# Minibinder design against a Stenotrophomonas response regulator

Target, a Stenotrophomonas response regulator or one domain of it: MPEARPSERNVHRGDDDQIPLPETIVIADANPWVRRELNQHLHPHFGADTIADARSPSEVLQQIADPRCRVLVIDPCMPTIGQTDGIPLLRRVCCLRRDLQILVLARQPQNLLRDKALPRQIAHVCGKNISAAWLRRFIDRALAEAEAA

Starting binder: SEEARERLLDDLRFLIESFISFLKYYREIREEAEEEEEEDEDTEAKIAILRKTIRFYLESIIEILEQLQ

Predicted complex (target, then binder):
Amino acid sequence: MPEARPSERNVHRGDDDQIPLPETIVIADANPWVRRELNQHLHPHFGADTIADARSPSEVLQQIADPRCRVLVIDPCMPTIGQTDGIPLLRRVCCLRRDLQILVLARQPQNLLRDKALPRQIAHVCGKNISAAWLRRFIDRALAEAEAA
Amino acid sequence: SEEARERLLDDLRFLIESFISFLKYYREIREEAEEEEEEDEDTEAKIAILRKTIRFYLESIIEILEQLQ
């Protein structure tokens, strides 16, 4: 059942299903410089209204509650009291959205895979030093997999 | 352009180094899993994530090589 949010978009009913889905991609990183750099590279390809930011675990959880979100790009190491490595956040995300494609960006992705118990739902892990072109390809593949499901 | 080609070569080096690193770890995990009779959900998850990641890096390497021709 679609939520009856007070949105003017429902007034236009019927034909707007072909408009690009806003906020389909969430970029989650505590560092504003990382979010700015990623958005600058991703906006030309995906469109600015397709991307939403999350600066904290609570914002991640808020953003993924919207079923329009299909892809989460996340550095799980966000400062919070009681969280040191972000694995509890990833587990919570997977529990809430089993259909979500999750791309993990880590400073040292091999060490993360070696040292931590990542949920099986994680689609890919890559380094933060990856170029924006390759991150775009990660996101394109994740979107295609979300549509195939 | 020469600048675009240099960027592609830098990307290629990064992708190959990452691919090799992930592949080495994947082989270590598979060998350890074969020596143990127990199934471990964490190990199975690592294998699944590594296979997807390695495939993506390999496909990306191939794409760059095609662009460089």

All structures and effects here are computed, from comparisons of predicted interfaces, and none is measured.

## Helix 2 and an outlying site on helix 1

The first mutant changes I to V at position 49 of the binder and underperforms the parent sequence in silico. I49, on helix 2, rests against the target's L113, L118 and I122, whereas the valine mutant cannot be placed reliably on the target. Valine is one carbon shorter and probably fills this hydrophobic patch less well. I49 stays.

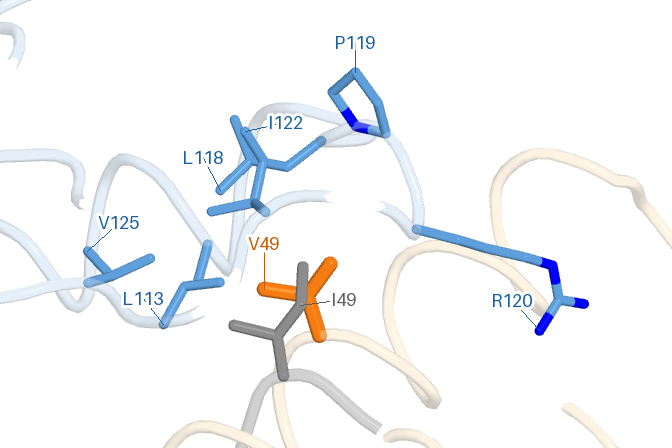
I to V at position 49 near L113, L118 and I122, with the old side chain gray, the new one orange and target residues blue. Here and below, any dashes link polar atoms that lie close in one sampled model; the text counts only contacts that most of the models share.

With F to A at position 56, also on helix 2, the mutant outperforms the parent sequence by a wide margin. The phenylalanine lies against the target's H124, R137, F138 and R141. Alanine keeps H124 and F138 and adds a backbone hydrogen bond to R141. Elsewhere, binder L15 gains contact with target I130 and binder F22 and T53 with target V125, while binder F14 loses its packing. Removing the ring may let the helix settle more snugly. This mutant becomes the parent sequence.

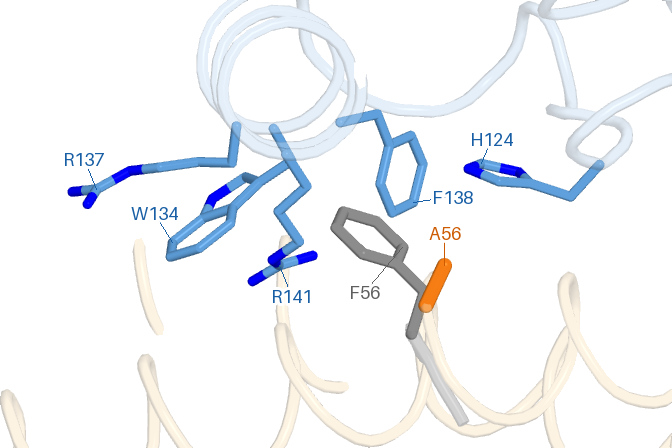
F to A at position 56, with target H124, R137, F138 and R141.

Changing K to E at position 24 leaves performance about level. Neither residue at this helix 1 site makes steady contact with the target, which may explain why reversing the charge matters so little. The mutation is not kept.

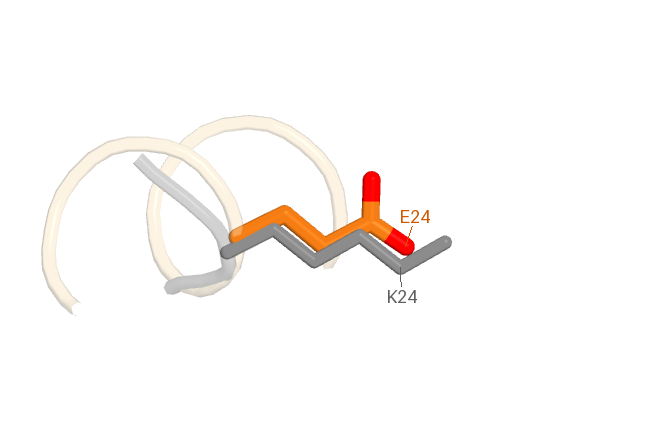
K to E at position 24, with no target residue close enough to be drawn.

The mutant with E to M at position 63 underperforms in silico. On helix 2, E63 touches the target's W134 and forms salt bridges with its R137 and R141. Methionine still reaches W134 and R137 but has no charge to offer, and binder A56 and S60 also lose their hydrogen bonds to R141. The two arginines seem to favor an acidic partner, and E63 remains.

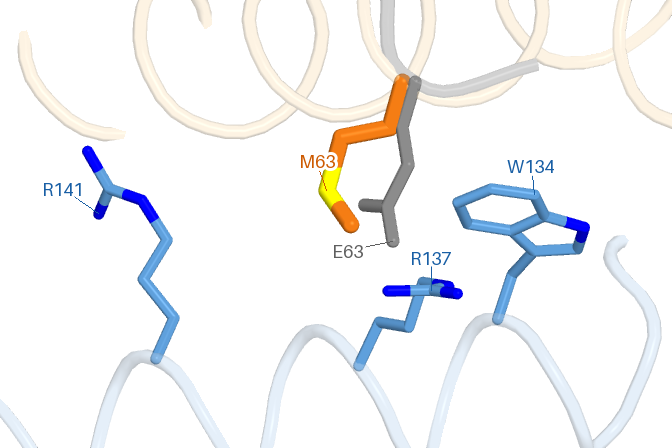
E to M at position 63, with target W134, R137 and R141.

## Helix 1 against target P109 to R114

Together, I to T at position 16 and F to Y at position 22 underperform the parent sequence. Position 16 has no stable target contact either way. F22 packs against the target's P109, Q110 and V125; tyrosine keeps the first two, adds L113 and hydrogen bonds to the V125 backbone. Meanwhile, binder A56 and Y57 lose their hydrogen bonds to the target. Neither mutation is carried forward.

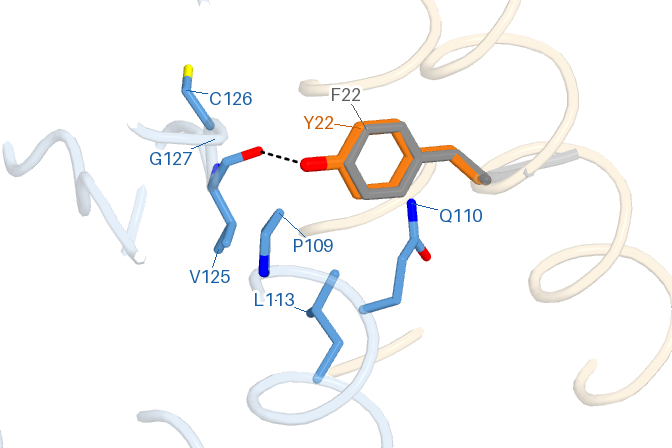
F to Y at position 22, with target P109, Q110, L113 and V125.

Pairing F to Y at position 22 with E to K at position 32 also underperforms. Position 32 stays clear of the target. Y22 again bonds to the target's V125 backbone, but now packs only against L113, and binder T53 again loses its packing against V125. As the shared mutation, the tyrosine is the likelier cause, perhaps because accommodating its hydroxyl disturbs nearby packing, but it is never tested alone. The parent sequence stands.

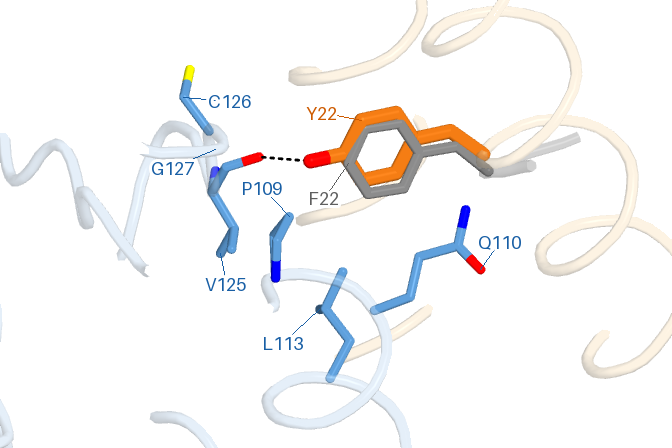
F to Y at position 22, shown among target P109, L113, V125 and G127.

A mutant combining F to E at position 14 and Y to V at position 25 outperforms the parent sequence in silico. Position 14 only grazes the target's N129, before and after. At position 25, tyrosine contacts the target's L113 and R114, while the smaller valine contacts Q110 and R114. Binder F22 and T53 lose their packing against target V125. These contacts do not explain the gain, and neither mutation can be credited alone. Both enter the parent sequence.

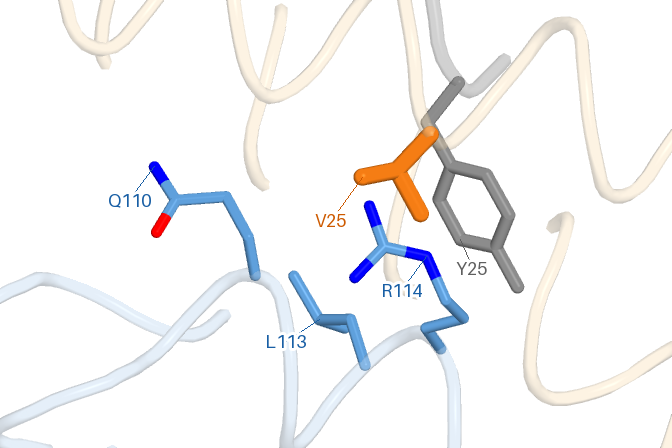
Y to V at position 25, with target Q110, L113 and R114.

## Helix 2 against target H124 to R141

Changing Y to I at position 57 makes the mutant underperform badly. The tyrosine lies against the target's C126 and F138 and hydrogen bonds to the backbone of G127. Isoleucine merely brushes F138. It is shorter and has neither ring nor hydroxyl, so the loss of both packing and the hydrogen bond probably accounts for the drop. Y57 is retained.

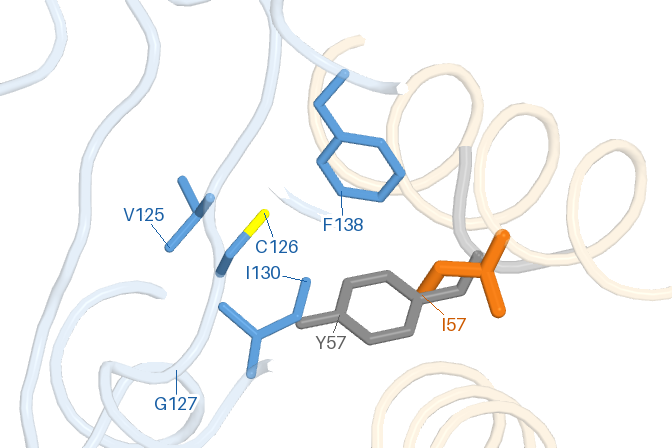
Y to I at position 57, with target C126, G127 and F138.

E to M at position 63, now made in the updated parent sequence, underperforms again. Methionine lies against the target's W134 and R137 but gives up the salt bridges to R137 and R141. The same result in two backgrounds strengthens the inference that charge matters here, and the glutamate stays.

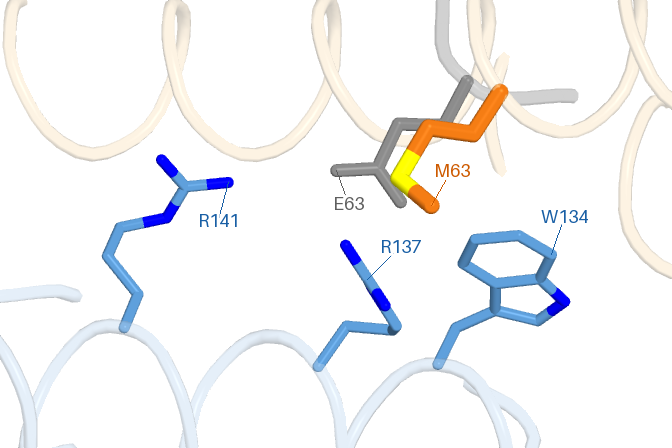
E to M at position 63, beside target W134, R137 and R141.

The mutant carrying A to S at position 56 and E to W at position 63 underperforms by a large margin. Serine hydrogen bonds to the target's H124 and still touches F138, but the backbone bond to R141 is gone. Tryptophan contacts W134 and R137 without the salt bridges, much as methionine does. Binder Y57 also loses its bond to target G127. The missing charge plausibly contributes, though the two effects cannot be separated. Both mutations are dropped.

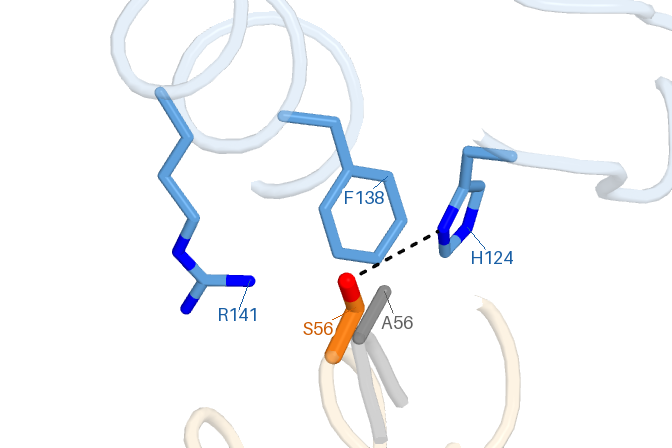
A to S at position 56, with target H124, F138 and R141.

## The target's K116 to R120 loop and the interface edges

With E to D at position 44, the mutant performs about like the parent sequence. E44, early in helix 2, forms a salt bridge with the target's R120, which the shorter aspartate hardly reaches. This bridge therefore appears to contribute little. The mutation is not adopted.

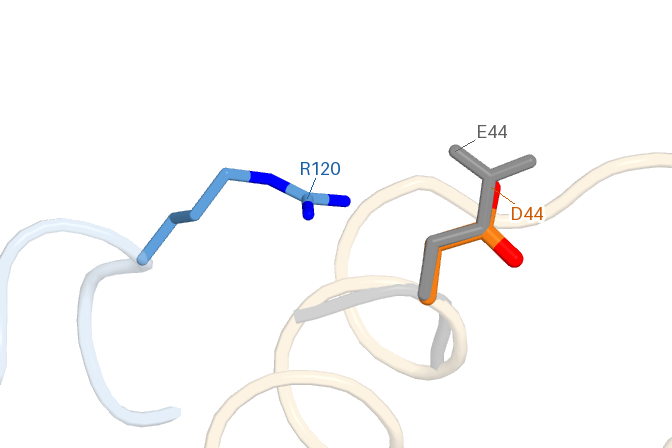
E to D at position 44, with target R120.

K to P at position 46, combined with A to I at position 56, underperforms heavily. In the parent sequence, K46 hydrogen bonds to the backbone of target R114, and A56 fits against target H124 and F138. The mutant has no dependable predicted placement. Proline could distort helix 2, and isoleucine could crowd a site where alanine outperforms phenylalanine. Either might suffice, and neither is kept.

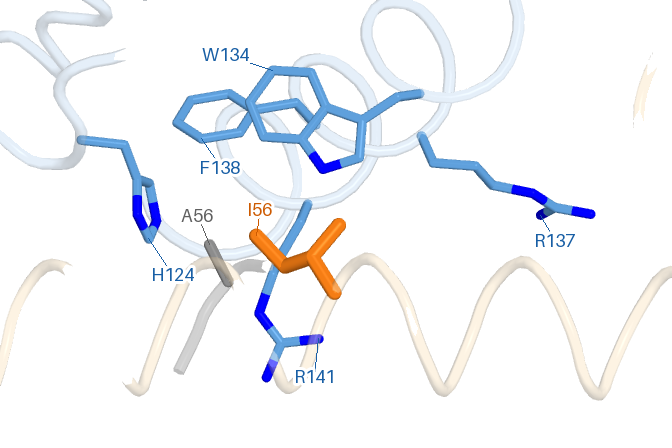
A to I at position 56, with target H124, F138 and R141.

Next, V to Y at position 25 with I to V at position 64 underperforms in silico. The restored tyrosine trades the target's Q110 for L113 and keeps R114. Near the end of helix 2, valine loses the contact that I64 makes with target W134. That loss could explain the result, but so could the return of the larger residue at position 25. The parent sequence is unchanged.

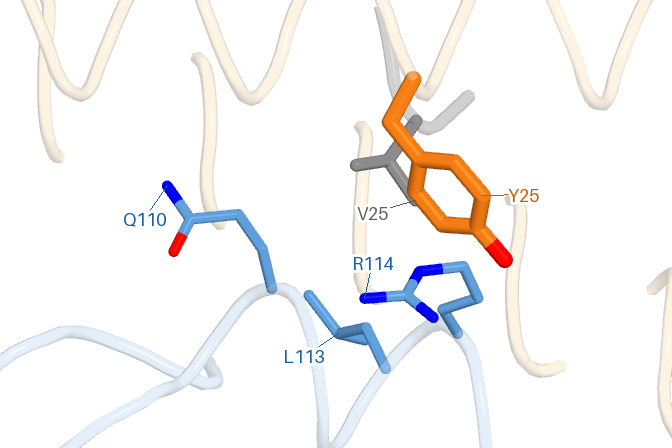
V to Y at position 25, with target Q110, L113 and R114.

A to Q at position 45 makes no clear difference. Alanine touches the target's R120. Glutamine keeps that contact, packs against A117 and hydrogen bonds to the backbone of A117 and L118, and binder K46 gains contacts too. Extra bonds along this loop may only replace ones made with water. A45 stays.

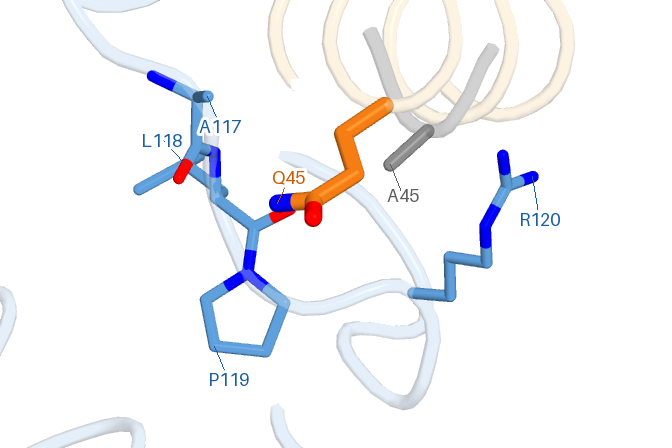
A to Q at position 45, with target A117, L118 and R120.

## The hydrophobic patch and the surrounding arginines

A mutant with I to E at position 49 and E to Q at position 63 underperforms severely. No reliable complex is predicted, so the new contacts are unknown. The first mutation puts a charge where isoleucine meets the target's L113, L118 and I122, and the second removes the charge that pairs with its R137 and R141. Both sites are sensitive to single mutations, so both may contribute. Neither mutation is retained.

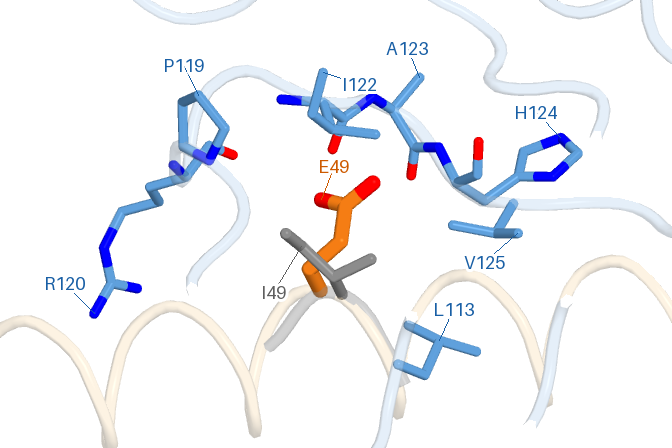
I to E at position 49, laid onto the parent sequence's pose near target L113, R120 and I122.

Combining E to Q at position 28 with A to V at position 56 underperforms the parent sequence. On helix 1, E28 forms a salt bridge with the target's R114, which glutamine scarcely touches. Valine keeps target F138 but loses H124 and the backbone bond to R141, and binder I49 loses contact with target L113. The missing charge, the added bulk or both may be responsible. The mutant is set aside.

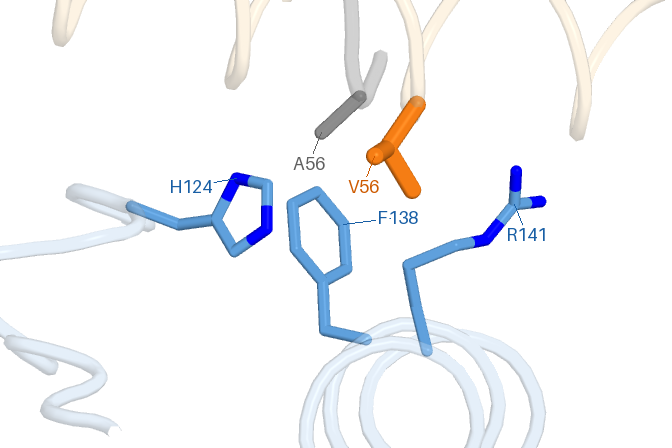
A to V at position 56, with target H124, F138 and R141.

With S to K at position 18 and E to D at position 28, the mutant greatly underperforms in silico. S18, on helix 1, only skims the target's Q110 and N129; lysine hydrogen bonds to N129. Aspartate preserves the salt bridge with target R114. However, the binder loses the contacts of L15 with I130, A56 with R141 and Y57 with C126. The long lysine or the shorter acid may shift the binder, though the contacts do not settle which. Neither mutation is kept.

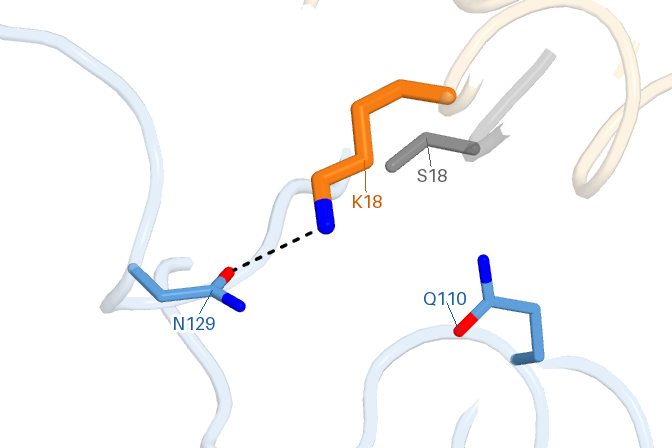
S to K at position 18, with target Q110 and N129.

## What this target wants from a binder

The best design carries F to E at position 14, Y to V at position 25 and F to A at position 56. It far outperforms the starting binder in silico and has a confidently predicted interface, though whether it really binds is unknown.

Final binder: SEEARERLLDDLRELIESFISFLKVYREIREEAEEEEEEDEDTEAKIAILRKTIRAYLESIIEILEQLQ

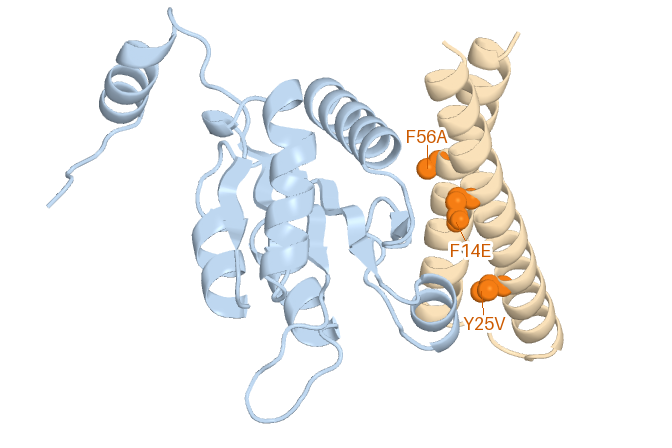
The whole final complex, with the target pale blue, the binder pale orange and side chains that differ from the start as orange spheres.

The predictions favor a binder whose helix 2 carries much of the interface. They favor isoleucine at position 49 against the target's L113, L118 and I122, and a small alanine at 56 against its H124 and F138. Position 57 suits tyrosine, which both packs against the target and bonds to its G127 backbone, and position 63 suits glutamate, paired with target R137 and R141.

Evidence from paired mutations is less certain. It supports keeping binder F22 against target P109, Q110 and L113, binder I64 against target W134, and binder S18 and E28, along with the combination of E14 and V25. The mutations tried at binder positions 24, 44 and 45 make little difference.

The predictions argue against shortening position 49, replacing Y57 with an aliphatic side chain, adding bulk at 56 or neutralizing 63. More tentatively, they disfavor a charge at 49, tyrosine at 22 and proline at 46. They also give no reason to add a hydrogen bond for its own sake, especially where existing packing is lost.